# Side-chain swaps in a nanobody against an Enterococcaceae cytoplasmic protein

The target is a cytoplasmic protein from Enterococcaceae, or possibly one domain of it.

Target sequence: MEKIYADAHKYSIYNKELLKNSGLCGCFYCGAIFNYERIQSWIDGEPDQTALCPSCGIDSVIPQGSQYTLSDEFLRKMNEVWFLN

Starting nanobody, numbered sequentially along the chain: EVQLVESGGGLVQAGGSLRLSCAASGFTSSINKMYWYRQAPGKQRVVVASITRLGFTVYSNSVKGRFTISRDNAKNTVYLQMNSLKPEDTAVYYCARADSVNGIPVFHWGQGTQVTVSS

Here is the predicted structure of the unmutated complex.
């Protein structure tokens, strides 16, 4: 089971503070990896804002986590779980 | 041919309700991330709500508590239940779907449905 990829999704919502603290961010829809400062658009919400990817505009941005390494491979596996038909 | 077709828009008085539907056809799977966007006159198109493959939802602050996104996978249909409507909810509402085909992003838009809320 790909539990780590399913569990990591929670870091893609209401995540402004989480992404700010991480610095390094990745989008599991388009595969872009970028610094927090590149994020220019957000979905306003409670308890926090949700990032939109600066490359593709989709709310699929995750931070570097303690349980995983933010890499091209990790983002591809996340994409398979959450988007691949 | 893949399609997203919105319906259920119309004219409604403030405080009223509408339910939008988005019927999907031609996709190989009914399960993927779905969105409702809206575009008010002279404004940018913005996310209103989203629902993931596994049913997790996100709402913009402006609609949270009043709008509910849901889906019926058997009918390949996504809904937006809009309650307590306000004039500022007036917009064209668009359904959208985010797919990945062999790791390549493929994003689909519907044609939109007009919602007009009168005071």
């Amino acid at each position: 089971m790909e539990k780590i990829y399913a569990d990591a999704h929670k870091y893609s919502i209401y995540n402004k503070e989480l992404l700010k603290n991480s610095g390094l961010c990745g989008c599991f829809y388009c595969g872009a990896i970028f610094n927090y400062e590149r994020i220019q658009s957000w979905i306003d919400g409670e308890p926090d804002q949700t990032a939109l990817c600066p490359s593709c505009g989709i709310d699929s941005v995750i931070p570097q986590g303690s349980q995983y390494t933010l890499s091209d491979e990790f983002l591809r596996k996340m994409n398979e779980v959450w988007f691949l038909n | 041919e893949v399609q997203l077709v919105e319906s259920g828009g119309g004219l409604v008085q403030a405080g009223g309700s509408l339910r939008l539907s988005c019927a999907a056809s031609g996709f190989t799977s009914s399960i993927n991330k779905m969105y409702w966007y809206r575009q008010a006159p002279g404004k940018q198109r913005v996310v209103v709500a989203s629902i993931t493959r596994l049913g997790f939802t996100v709402y913009s602050n402006s609609v949270k508590g009043r709008f509910t996104i849901s889906r019926d996978n058997a009918k390949n249909t996504v809904y937006l239940q809009m309650n307590s409507l306000k004039p500022e909810d007036t917009a064209v509402y668009y359904c959208a779907r985010a797919d990945s085909v062999n790791g390549i992003p493929v994003f689909h838009w519907g044609q939109g449905t007009q919602v007009t809320v009168s005071s």

All structures and effects on binding here are computed predictions, presumably reasonable but not measured.

## K33V+S50F

Set against the starting design, our first template, the K33V+S50F mutant is predicted to be a far weaker binder. In the nanobody, Lys33 forms a salt bridge with target Asp59, and Ser50 hydrogen-bonds to the same residue. Two hydrophobic replacements probably leave that carboxylate short of partners, although the mutant has no reliable pose to inspect.

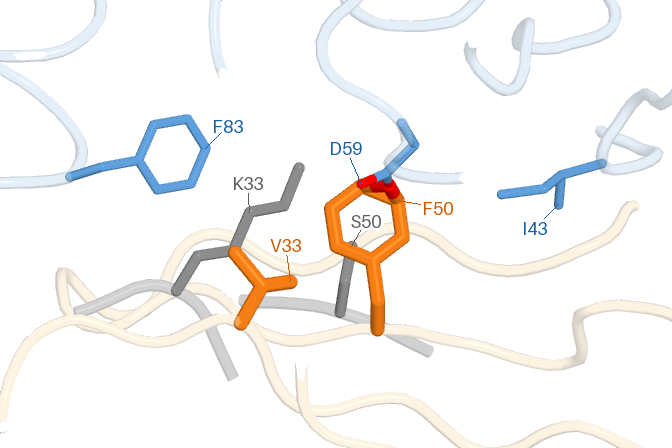
K33V+S50F, with old side chains in gray, new ones in orange and target Ile43, Asp59 and Phe83 in blue. Here and below, any dashes link polar atoms that lie close in one sampled model; the text goes by what most predictions agree on, which may be fewer bonds.

## L54P+A98D

In predicted binding, L54P+A98D badly underperforms the template. Binder Leu54 normally rests on target Trp82, and binder Ala98 on target Tyr29 and Phe83. The new contacts are uncertain, but proline may distort CDR2, and aspartate would be costly to bury among aromatic rings.

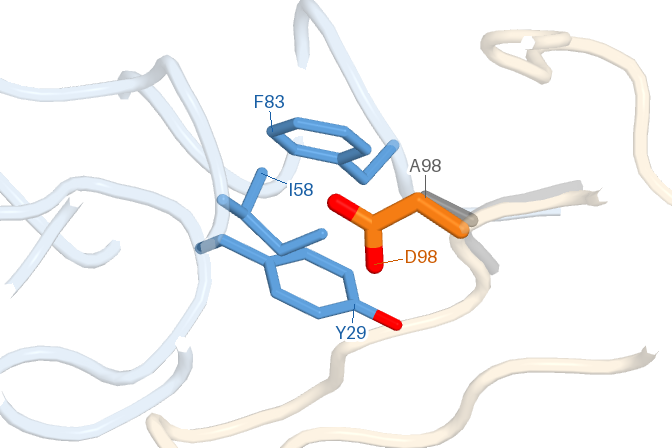
A98D, laid onto the template's pose, with target Tyr29, Ile58 and Phe83.

## K33N+R53H+F107I

Owing to K33N+R53H+F107I, the modelled complex weakens sharply. The swaps remove the lysine paired with target Asp59, the arginine lying on target Trp82 and the ring against target Ile58. No dependable pose emerges, and any of these losses could contribute.

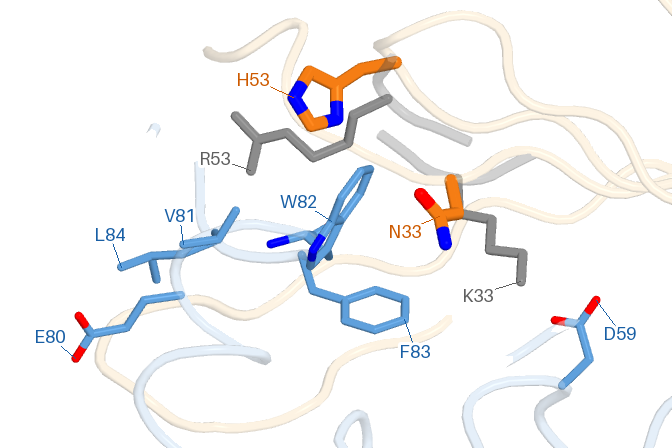
R53H and K33N, with target Asp59 and the stretch from Glu80 to Leu84.

## S29D+R53S+S100N

Applied to the template, S29D+R53S+S100N is expected to disfavor binding. All three original residues hold the target's C-terminal region: binder Ser29 meets target Asn85, binder Arg53 the backbone of target Leu84, and binder Ser100 target Asn79 and Phe83. That hold may loosen, but the mutant's placement is too uncertain to say how.

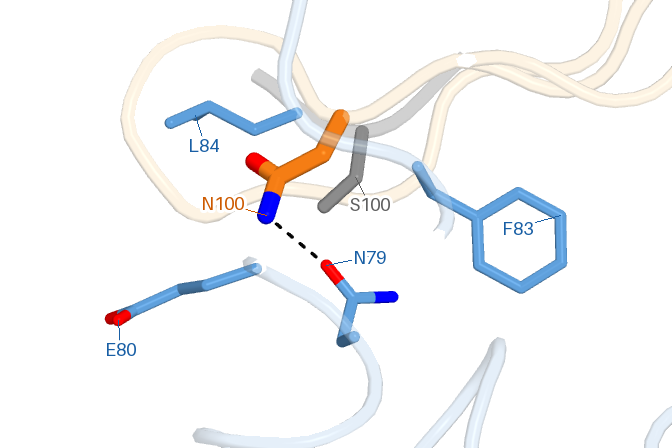
S100N, with target Asn79, Glu80, Phe83 and Leu84.

## T28S+T52V+F56W

The T28S+T52V+F56W mutant is predicted to bind about as well as the template. Binder Thr52 and Phe56 both touch target His9 and Trp82. Their replacements keep His9 and give up Trp82, while the larger tryptophan also reaches target Ala6 and Lys10. Binder Ser28 only grazes target Asn85. Gains and losses seem to cancel, and the swaps are not kept.

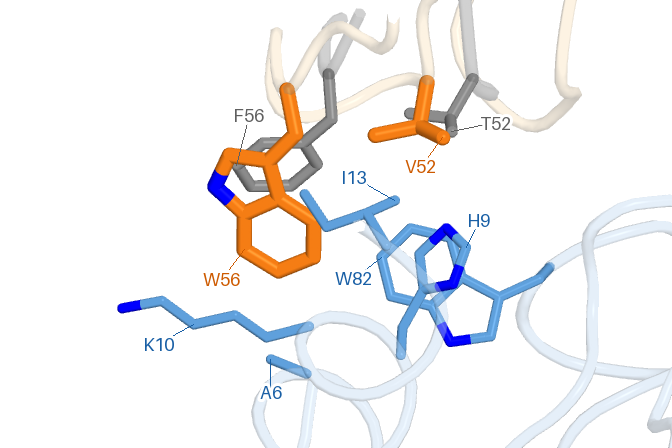
F56W and T52V, with target Ala6, His9, Lys10, Ile13 and Trp82.

## T52D+R53H+S100I

The set T52D+R53H+S100I falls far below the template in predicted binding. Without a trustworthy pose, we reason from the old contacts. Aspartate would bring a charge beside target Trp82, histidine has less reach toward target Leu84, and an isoleucine side chain cannot hydrogen-bond to target Asn79.

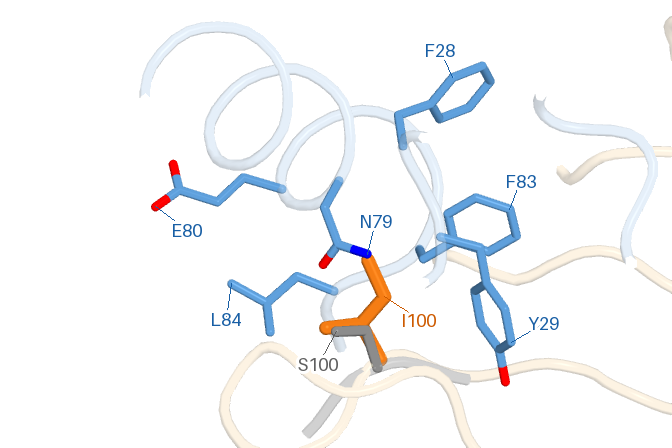
S100I, laid onto the template's pose, with target residues including Tyr29, Asn79 and Phe83.

## V106E

With V106E, the modelled complex strengthens, and this mutant becomes the template. Valine and glutamate both bond to target Tyr29 through their backbone, so the local contact does not explain the gain. Elsewhere, binder Ser29, Asp99 and Ser100 add contacts with target Asn85, suggesting an indirect tightening around the target's C-terminus.

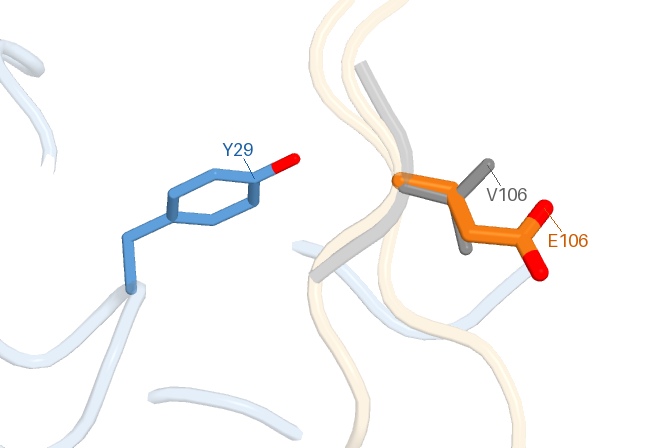
V106E, with target Tyr29.

## R53H

On the new template, R53H is predicted to disfavor binding. Binder Arg53 hydrogen-bonds to the backbone of target Val81 and Leu84 while lying against Trp82 and Phe83. Histidine retains only the Trp82 packing, probably because it is too short to reach that backbone. Binder Asn32 also releases target Phe83, which binder Ile31 now touches.

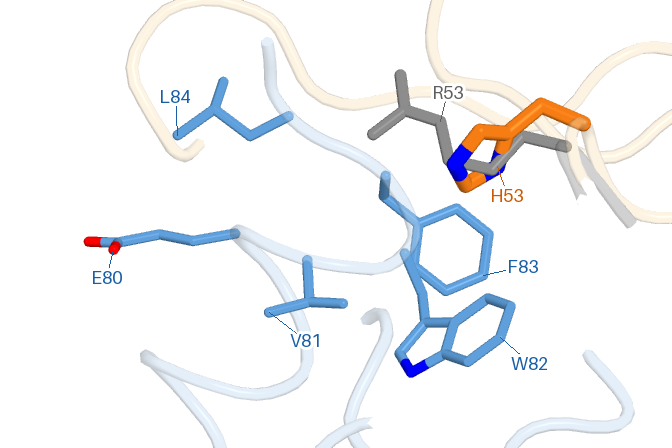
R53H, with target Glu80 through Leu84.

## R53S

The R53S mutant is a weaker predicted binder than the template. Serine makes no lasting contact with the target, and binder Asn32 again loses target Phe83. New contacts from binder Ser29 and Ile31 apparently cannot replace a long side chain that both packs and donates hydrogen bonds.

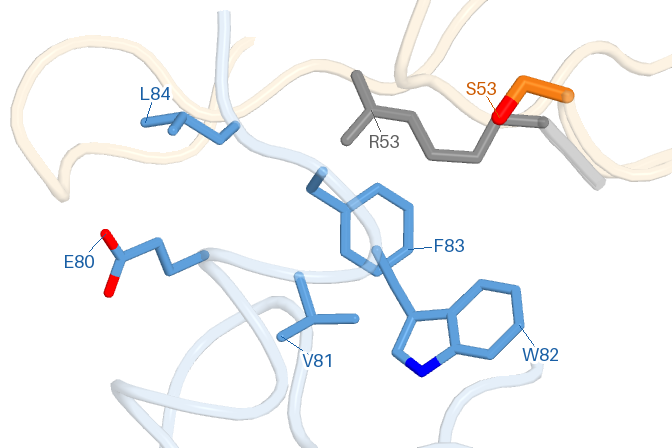
R53S, with target Glu80 through Leu84.

## T52N+R53S+S100N

In the prediction, T52N+R53S+S100N greatly underperforms the template. Binder Asn52 gains a hydrogen bond to target His9, and binder Asn100 keeps serine's bonds while adding packing. However, the arginine's contacts vanish, and binder Asn32 and Lys33 both leave target Phe83. The drop exceeds that of R53S alone, so one or both asparagines probably carry a cost despite their added contacts.

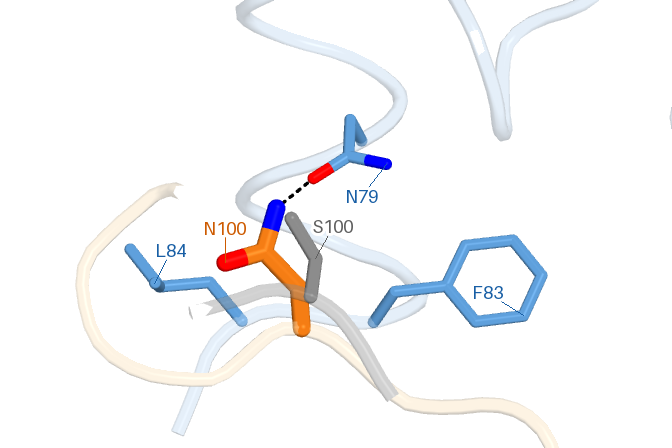
S100N, with target Asn79, Phe83 and Leu84.

## Y35R+R97L+D99Y

Owing to Y35R+R97L+D99Y, the computed complex becomes much weaker. In the template, binder Tyr35 lies against target Ile58 and hydrogen-bonds to target Asp59. Binder Asp99 touches target Asn85, which binder Arg97 only brushes. Losing tyrosine's combination of ring and hydroxyl is one plausible cause, but the mutant's geometry is unresolved.

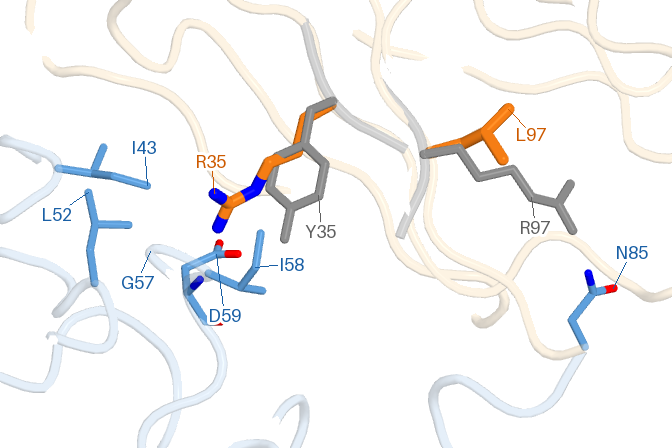
Y35R and R97L, laid onto the template's pose, with target residues including Ile58, Asp59 and Asn85.

## A98F+D99N

Applied to the template, A98F+D99N is expected to disfavor binding strongly. Binder Ala98 fits against target Tyr29 and Phe83, where a phenyl ring may lack room. D99N also removes a charge beside target Asn85. With no convincing pose, crowding remains an inference.

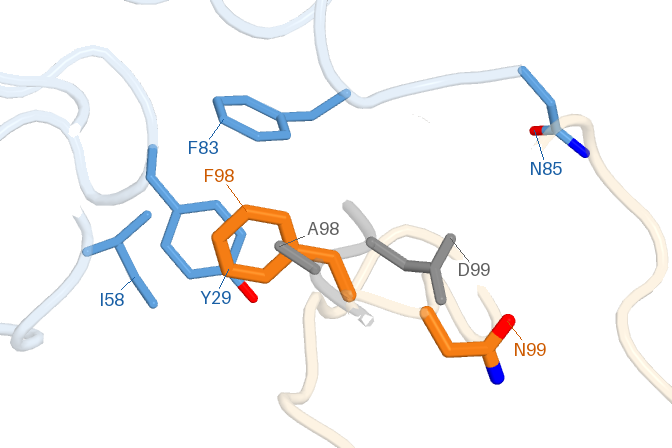
A98F+D99N, with target Tyr29, Ile58, Phe83 and Asn85.

## S100T

S100T roughly matches the template in predicted binding and is not carried forward. Threonine preserves the hydrogen bond to target Asn79 and the backbone bonds to target Phe83 and Asn85. It adds packing on Asn79, while binder Pro105 loses target Cys30. Either small hydroxyl side chain seems to serve.

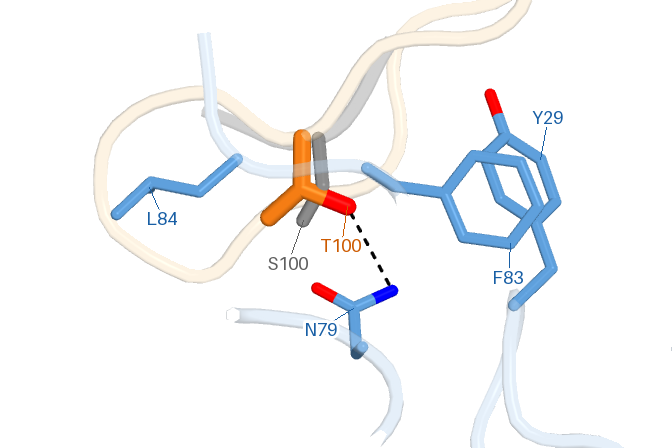
S100T, with target Tyr29, Asn79, Phe83 and Leu84.

## R53Y+Y59T

With R53Y+Y59T, the modelled complex strengthens, and both swaps enter the template. Binder Tyr53 lies on target Trp82 and, unlike histidine or serine, keeps the bond to the backbone of target Val81. Binder Ile31 takes up packing on target Trp82 and Phe83 as binder Asn32 lets go. Binder position 59 only skims the target before and after. Tyrosine's reach may explain why it is tolerated, but neither swap can be credited alone.

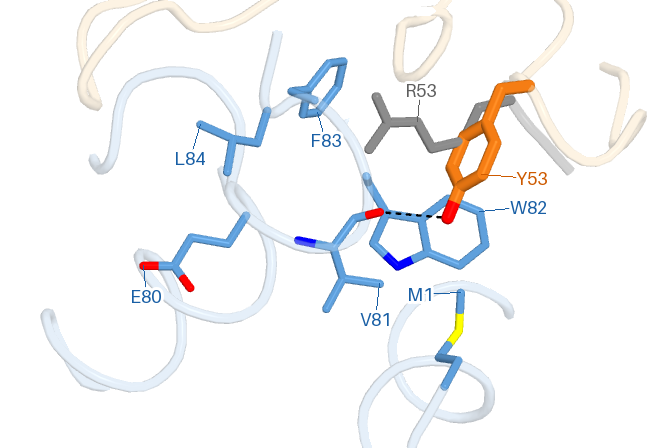
R53Y, with target Met1 and Glu80 through Leu84.

## K33Q

On this template, K33Q is predicted to disfavor binding heavily. Glutamine still touches target Phe83 and hydrogen-bonds to target Asp59, but lysine's salt bridge is gone. This single swap suggests that a neutral hydrogen bond is a poor substitute for a positive charge beside Asp59.

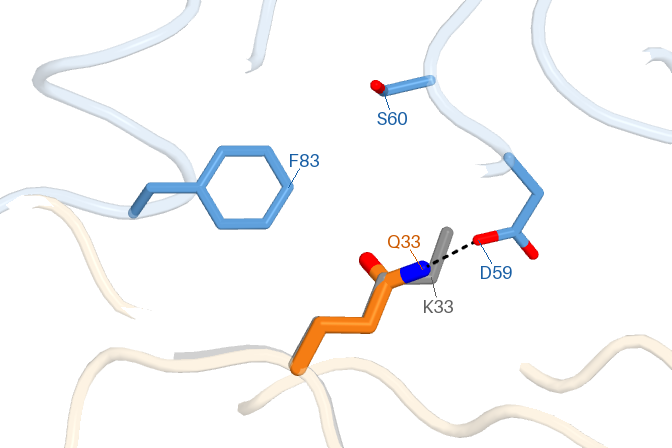
K33Q, with target Asp59, Ser60 and Phe83.

## K33Q+S50R+Y53R

Set against the template, the K33Q+S50R+Y53R mutant is a far stronger predicted binder, and it becomes the template. Binder Arg50 replaces serine's hydrogen bond to target Asp59 with a salt bridge, while binder Gln33 stays on target Phe83. The restored Arg53 bonds to the backbone of target Val81 and Leu84, and binder Asn32 regains target Phe83.

K33Q is probably acceptable here because position 50 now supplies the charge. A swap's value can thus depend on its neighbors, although the gain cannot be divided among these three.

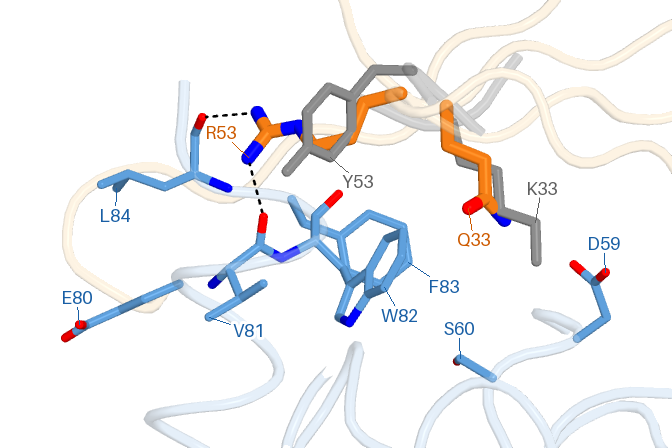
Y53R and K33Q, with target Asp59, Ser60 and Glu80 through Leu84.

## R50N+D99L

R50N+D99L underperforms the template by a wide margin in predicted binding. The nanobody adopts a different pose. Binder Asn50 meets target Ile13 and Tyr14 instead of Asp59, and binder Leu99 trades aspartate's contacts with target Tyr29 and Asn85 for glancing ones around Ile58. The lost salt bridge is a likely contributor, though D99L may matter too.

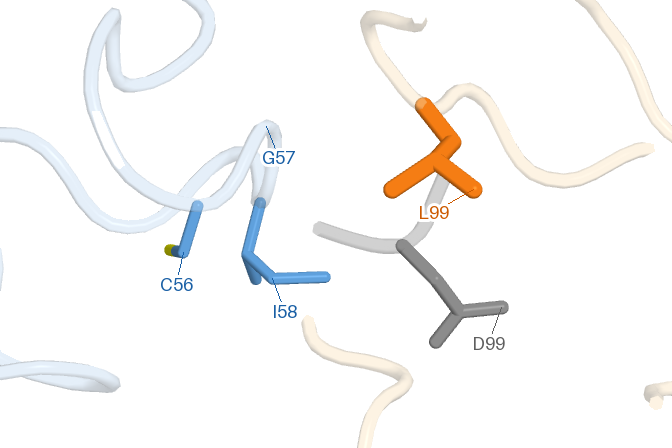
D99L, with the previous binder laid onto the new pose beside target Cys56, Gly57 and Ile58.

## The final design

The best design carries K33Q+S50R+Y59T+V106E relative to the start. It is predicted to bind far better, and its interface is modelled with confidence.

Final sequence: EVQLVESGGGLVQAGGSLRLSCAASGFTSSINQMYWYRQAPGKQRVVVARITRLGFTVTSNSVKGRFTISRDNAKNTVYLQMNSLKPEDTAVYYCARADSVNGIPEFHWGQGTQVTVSS

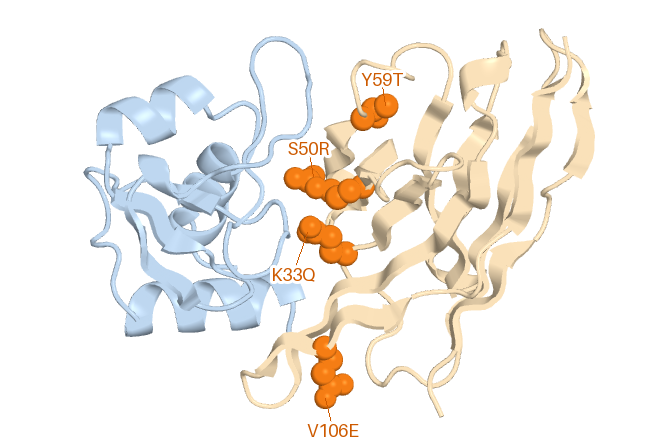
The final complex, with the target pale blue, the binder pale orange and side chains that differ from the start as orange spheres.

## What this target wants from a binder

The predictions favor a positive charge beside target Asp59, supplied by binder Lys33 or, in the best design, by Arg50 alongside Gln33. Binder Tyr35 adds a hydrogen bond and packing there.

They also favor a long side chain at binder position 53 that covers target Trp82 and bonds to the nearby backbone, as arginine and tyrosine do. In CDR3, the preferred pattern is a small Ala98 against target Tyr29 and Phe83, Asp99 beside target Asn85, serine or threonine at 100, and glutamate at 106. Binder positions 52 and 56 tolerate valine and tryptophan together.

The predictions argue against leaving both 33 and 50 uncharged, and against histidine or serine at 53. Bulk or charge at 98 and replacement of Tyr35 or Asp99 also look unfavorable, though that evidence comes only from combined swaps.